The binder covered a largely helical patch on a restriction endonuclease from Savagea serpentis, where small nonpolar side chains lay among lysines and amides. Two helices of a 68-residue minibinder rested against this surface. Every structure and every effect on binding described here came from computational prediction, not from measurement.

Target sequence: MDMGMDQVDQMSGREFEEWVAQLYRKLGYTVQLTPQSNDFGADLIVKREGKMSAIQTKRYKNKVGVKAVQEIVAAKPHYKAHEAFVVTNNYFTAPAQKLAKANGVILIDRDGIMKMHRTIKK

Starting binder sequence: MSEEEAILRSLEQLRRLLLDFEAELIRNGIGRDPASRRKVREFFDEYDELKELYERARRERERRERRQ

A model of the two together, with the target as the first chain:
């Protein structure tokens, strides 16, 4: 039974976080969900081969804006992460894309997450 | 770097990106049509969101300092 983006779009934010966590686990990452009581702007911390990445997930009905990018920019030094990601079931606004590029934040939109999911199923 | 400082850096970056975007629209002869105006407004709206985040962080720091 293939999971389509219609099913992803119906997930709660927590379900989406865990689904993204499983994608990274299947890619060989060690994955840690951040505590709700001490959330410094990242939902997941993932590690592979000595590199640590901070990840924020956004399950939104609308485009993801600069606020999400700012949150992960601020979170990166707190977790001492080498990389920062924002992952969404939707798309990013143009200002968000430009701000992310300026700060080296990697954006994975709806098309990117579908490609990632297809790659893992092989 | 503090939360306020990080937001200020992003505000400065976004302001420059807006100026570059407007200059690009002018160079390409695109500036007054409704689609271009919506894109510029999107930049202003998102700049204002970060500005509000900055003001909230500043007010929270000031409140903590008064309690000391």

The binder's first helix ran past target residues Val66, Gln70, Pro95, Lys98, Leu99 and Asn103, while its second met Gly65, Val66, Lys67, Gln70, Thr93, Pro95 and Lys98. Each step mutated the binder and was compared with the parent, the best design up to that point.

The first step put tyrosine in place of Leu14, tryptophan in place of Leu17 and glutamine in place of Phe21. Affinity was expected to fall sharply. Leu14 had rested on the target's Val66 and Pro95, and Leu17 on its Lys98, which Phe21 only grazed. The variant could not be placed reliably, perhaps because two new rings crowded the interface.

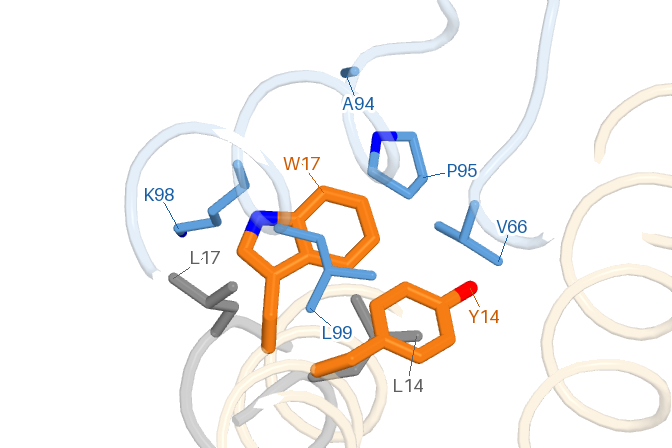
Tyrosine in place of Leu14 and tryptophan in place of Leu17 near Val66, Pro95 and Lys98, with old side chains gray, new ones orange and target residues blue. Throughout, dashed lines are the polar contacts of just the one model drawn; the text counts only contacts that most of the models share.

Arginine in place of Glu3, with leucine in place of Ile7, was expected to reduce affinity greatly. Glu3 had no lasting contact, and Ile7 had leaned on the target's Gln70. Those contacts did not explain why the binding mode became uncertain.

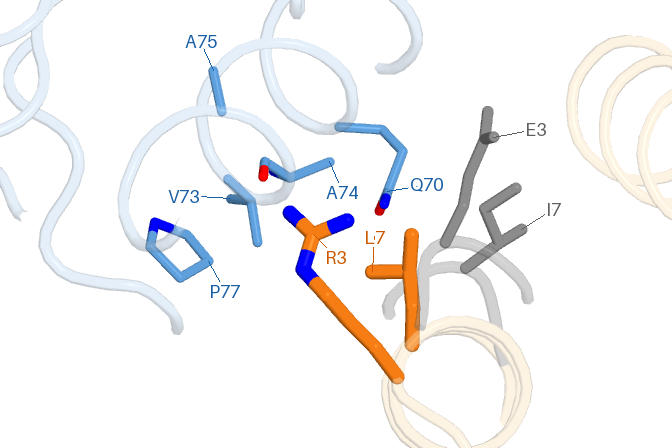
Leucine in place of Ile7 and arginine in place of Glu3, overlaid on the parent's pose near target Gln70, Val73 and Ala74.

Next came arginine in place of Glu3, threonine in place of Ser10 and glutamine in place of Glu42, together expected to enhance affinity. Arg3 stayed clear of the target. Thr10 gave up serine's hydrogen bond to target Gln70 but packed against both Gln70 and Leu99, and binder Leu17 now reached Leu99 too. Gln42 kept the contacts with Thr93 and Pro95 while shedding a charge. An added methyl group and a neutral amide may have suited these partly nonpolar surfaces, though neither was tested alone. This variant became the parent.

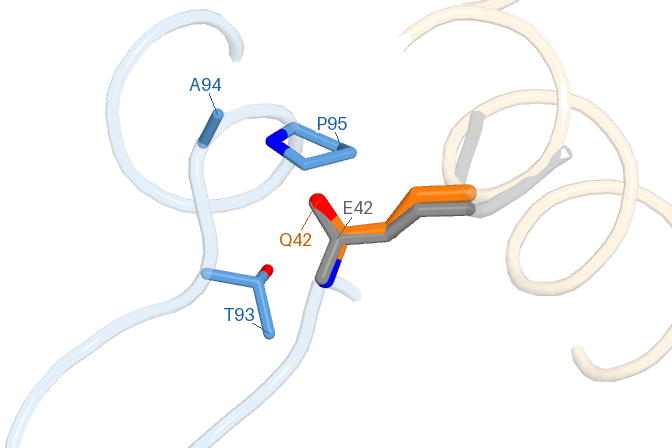
Glutamine in place of Glu42, beside target Thr93, Ala94 and Pro95.

With phenylalanine in place of Ile7 and methionine in place of Thr10, a large loss of affinity was expected. Ile7 had brushed the target's Gln70, and Thr10 had sat against Gln70 and Leu99. No dependable complex emerged, possibly because the larger pair did not fit.

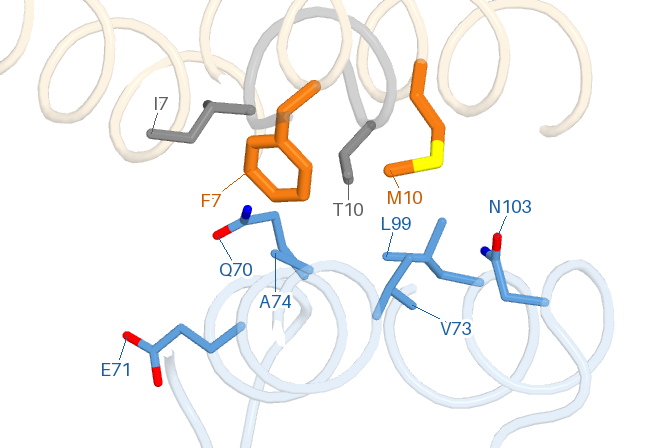
Methionine in place of Thr10 and phenylalanine in place of Ile7, overlaid on the parent's pose near target Gln70, Ala74 and Leu99.

Leucine in place of Gln42, glutamine in place of Phe43 and tyrosine in place of Leu50 were expected to reduce affinity severely. The original residues had covered the target's Thr93, Pro95, Lys98 and Val66, and the new arrangement was unresolved. Losing the Phe43 ring, a good partner for proline and the lysine stem, was one plausible cause.

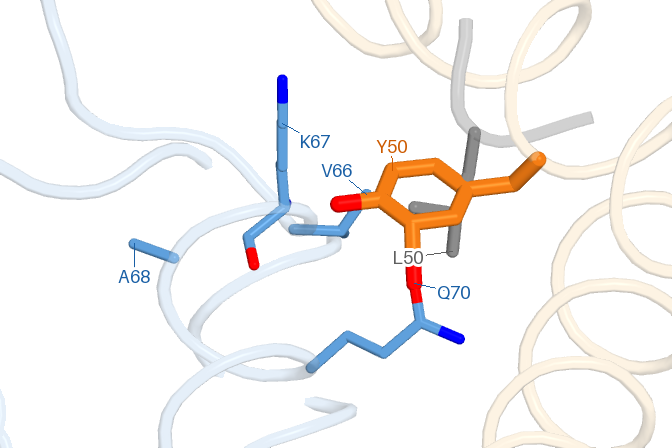
Tyrosine in place of Leu50, near target Val66, Lys67 and Gln70.

The following step placed alanine in place of Arg9 and phenylalanine in place of both Leu50 and Leu53. It was expected to weaken binding substantially. Arg9 had made no steady contact, whereas Leu50 had met target Val66 and Leu53 had skimmed Lys67 and Gln70. Rigid rings may have been too bulky there, since no convincing fit was found.

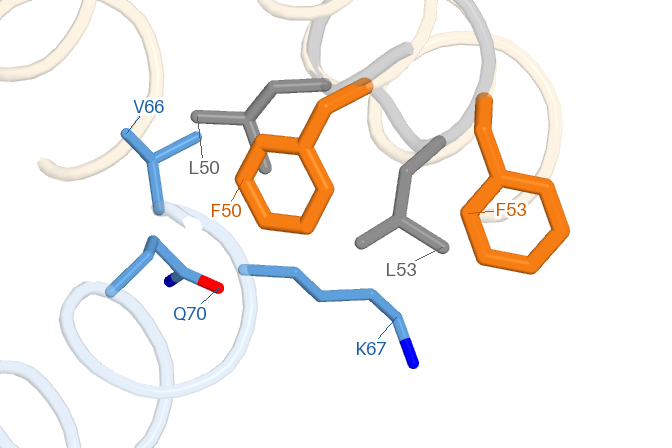
Phenylalanine in place of Leu50 and Leu53, overlaid on the parent's pose near target Val66, Lys67 and Gln70.

Leucine in place of Ile7, histidine in place of Phe21 and threonine in place of Lys39 were expected to enhance affinity, and all were carried forward. Leu7 lay more fully against target Gln70, His21 eased away from Lys98, and Thr39 came just within reach of Ala94 and Pro95. Arg3 and Leu7, unfavorable together in the starting design, now coexisted, so their effect apparently depended on the surrounding sequence.

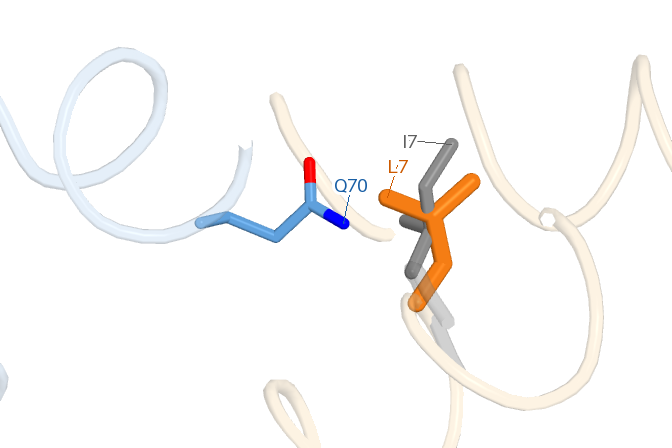
Leucine in place of Ile7, beside target Gln70.

A further gain in affinity was expected from glutamate in place of Arg38 and isoleucine in place of Leu50. Neither residue at position 38 held a target contact. Ile50 kept the target's Val66 and Lys67 but let go of Gln70, so added contact was not the explanation. The charge reversal might have suited the target's lysines from a distance. Both mutations entered the parent.

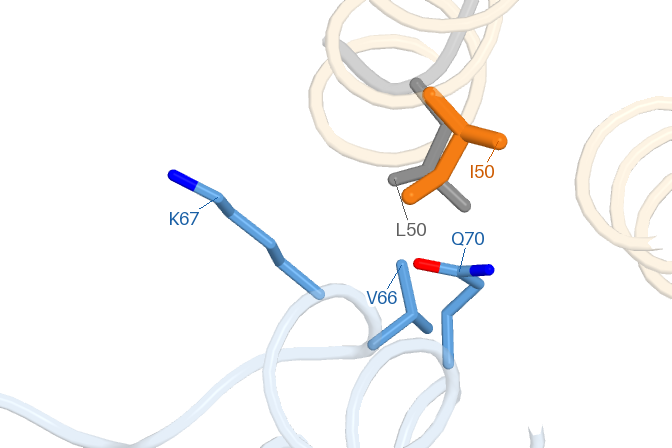
Isoleucine in place of Leu50, near target Val66, Lys67 and Gln70.

Arginine in place of Leu19 and alanine in place of Leu25 were also expected to enhance affinity, and were retained. Neither position engaged the target before or after, so any benefit was presumably indirect, perhaps through the binder's own fold.

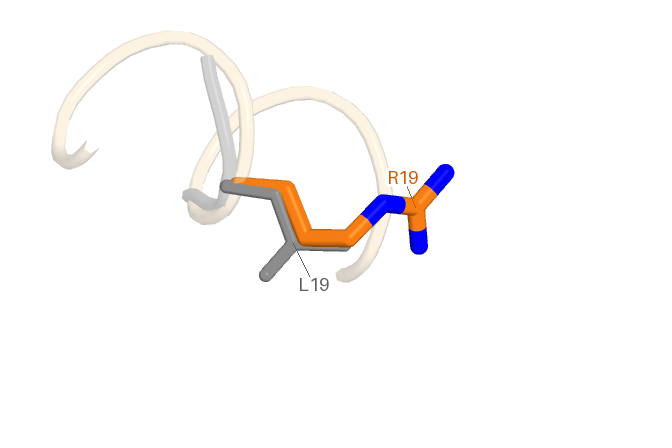
Arginine in place of Leu19, with no target residue close enough to be drawn.

For tyrosine in place of Gln13, isoleucine in place of Leu17 and glycine in place of Phe43, the expectation was much lower affinity. Gln13 had hydrogen-bonded to target Asn103 and joined Leu17 on Leu99, while Leu17 and Phe43 both met Lys98. The model settled on no clear orientation. Glycine removed the ring over Pro95 and may also have loosened the helix.

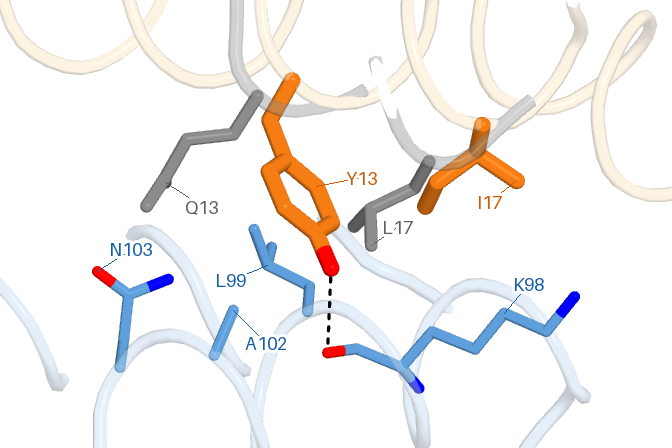
Tyrosine in place of Gln13 and isoleucine in place of Leu17, near target Lys98, Leu99 and Asn103.

Tyrosine in place of Leu14, paired with asparagine in place of Gln42, was expected to reduce affinity markedly. Tyr14 kept target Val66 but exchanged Leu99 for Pro95, and the shorter Asn42 lost Thr93. Binder Ala6 and Leu7 gained contact with Ala74, and the Leu7 backbone hydrogen-bonded to Gln70. However, binder Gln13 left Leu99 and Glu49 left Lys67. The binder seemed to have shifted, and the new contacts apparently did not repay the lost ones.

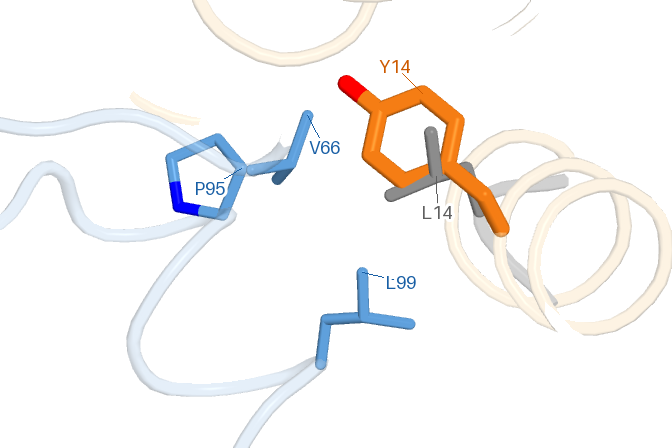
Tyrosine in place of Leu14, among target Val66, Pro95 and Leu99.

A steep drop in affinity was expected with glutamine in place of Thr10 and phenylalanine in place of Leu53. Their contacts, with target Gln70 and Leu99 and with Lys67 respectively, gave way to an ill-defined complex. Like methionine earlier, glutamine may have been too long for position 10.

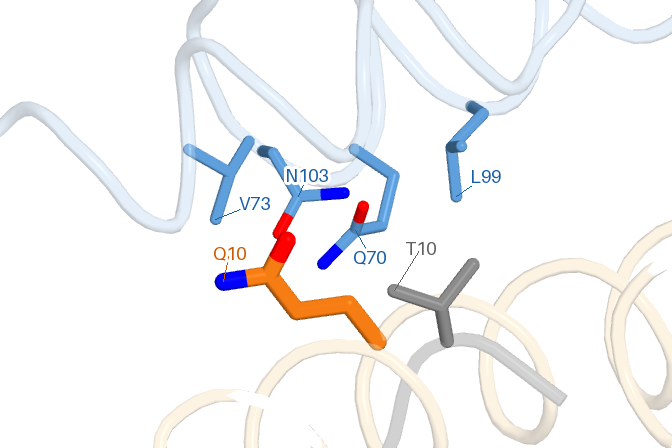
Glutamine in place of Thr10, overlaid on the parent's pose near target Gln70, Val73 and Leu99.

Phenylalanine in place of Leu14 and serine in place of Glu46 were expected to reduce affinity heavily. Leu14 had bridged target Val66 and Leu99, and Glu46 had hydrogen-bonded to the Val66 backbone and to Thr93. Serine was probably too short to do the same, and no trustworthy placement remained.

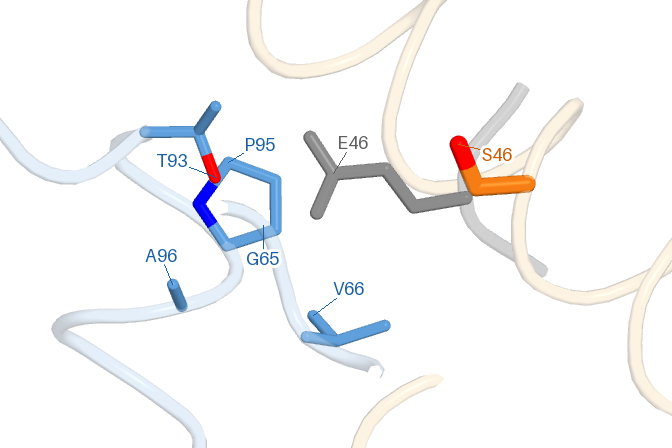
Serine in place of Glu46, overlaid on the parent's pose near target Gly65, Val66 and Thr93.

Glutamine in place of Ala6 and histidine in place of Leu7 were expected to leave affinity about unchanged. Gln6, like alanine, only brushed target Gln70 and Ala74. His7 and Thr10 formed hydrogen bonds to Gln70, and Gln42 formed one to the Ala94 backbone, but binder Leu14 lost Leu99. Polar gains may have offset lost packing, and the parent was kept.

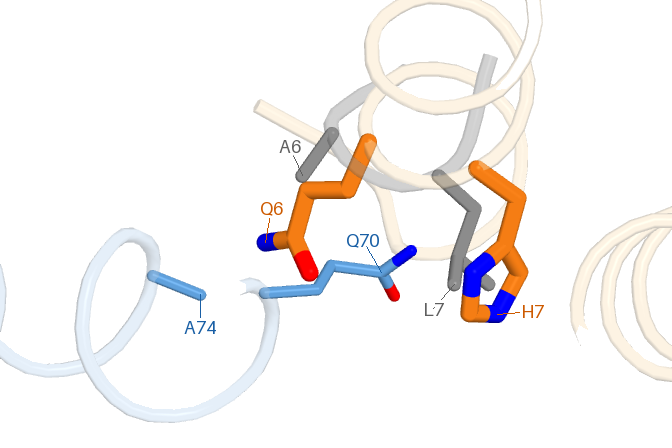
Glutamine in place of Ala6 and histidine in place of Leu7, beside target Gln70 and Ala74.

Arginine in place of Leu14, proline in place of Leu17 and methionine in place of Leu53 were expected to cost a great deal of affinity. The three leucines had covered target Val66, Lys67, Lys98 and Leu99. A charge against nonpolar residues, or a helix-breaking proline, could explain why the model found no secure fit.

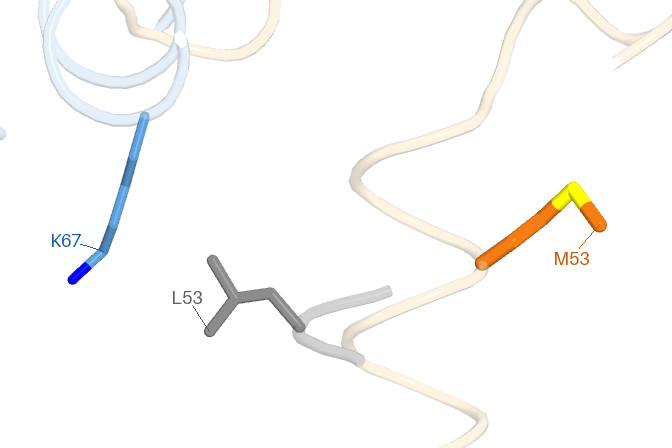
Methionine in place of Leu53, overlaid on the parent's pose beside target Lys67.

Alanine in place of Thr39, arginine in place of Glu46 and alanine in place of Leu53 were expected to reduce affinity drastically, and the binder's position became doubtful. The alanines shortened side chains that had met target Ala94 and Lys67. Arginine, unlike glutamate, could not accept a hydrogen bond from the Val66 backbone through its side chain.

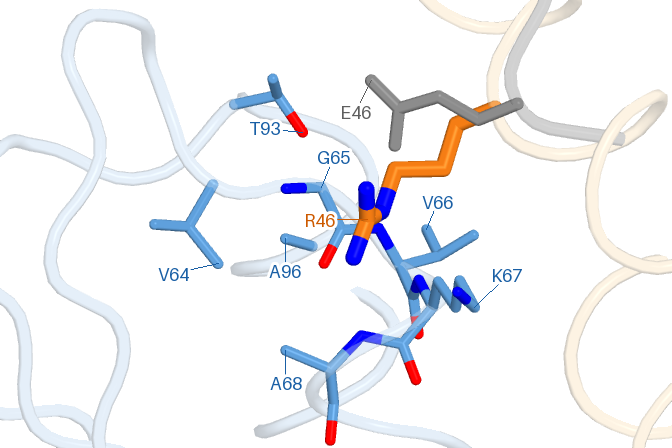
Arginine in place of Glu46, overlaid on the parent's pose near target Val66, Lys67 and Thr93.

The best design overall carried Arg3, Leu7, Thr10, Arg19, His21, Ala25, Glu38, Thr39, Gln42 and Ile50. Its interface was modelled with confidence, and its affinity was expected to be far higher than that of the starting binder.

Final binder sequence: MSREEALLRTLEQLRRLLRDHEAEAIRNGIGRDPASRETVRQFFDEYDEIKELYERARRERERRERRQ

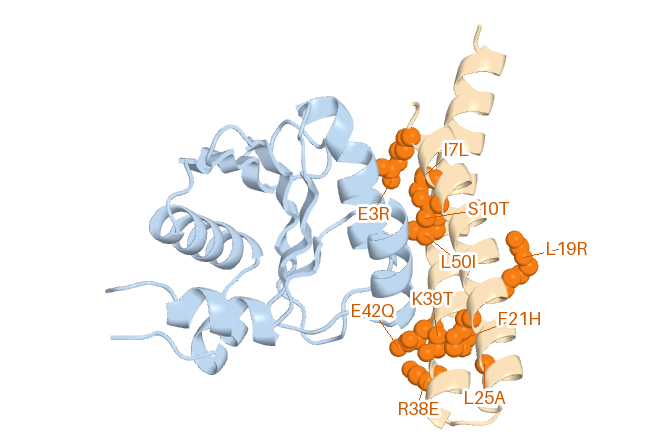
The whole final complex, with the target pale blue, the binder pale orange and side chains that differ from the start as orange spheres.

The predictions favored moderately sized aliphatic side chains on this target: binder Leu14 and Leu17 across Val66, Lys98 and Leu99, and Ile50 and Leu53 along Val66 and Lys67. They also favored compact Thr10 against Gln70 and Leu99, the Phe43 ring on Pro95 and Lys98, and Gln42 beside Thr93. Polar anchoring came from binder Glu46, bonded to the Val66 backbone and Thr93, and from Arg9 and Gln13, bonded to Asn103. Position 7 accommodated leucine or histidine beside Gln70.

The predictions disfavored variants with rings at binder positions 14, 50 or 53, long side chains at 10, proline in the first helix, or replacements for Phe43 or Glu46. Because mutations always came in groups, these preferences remained inferences from recurring patterns and general chemistry.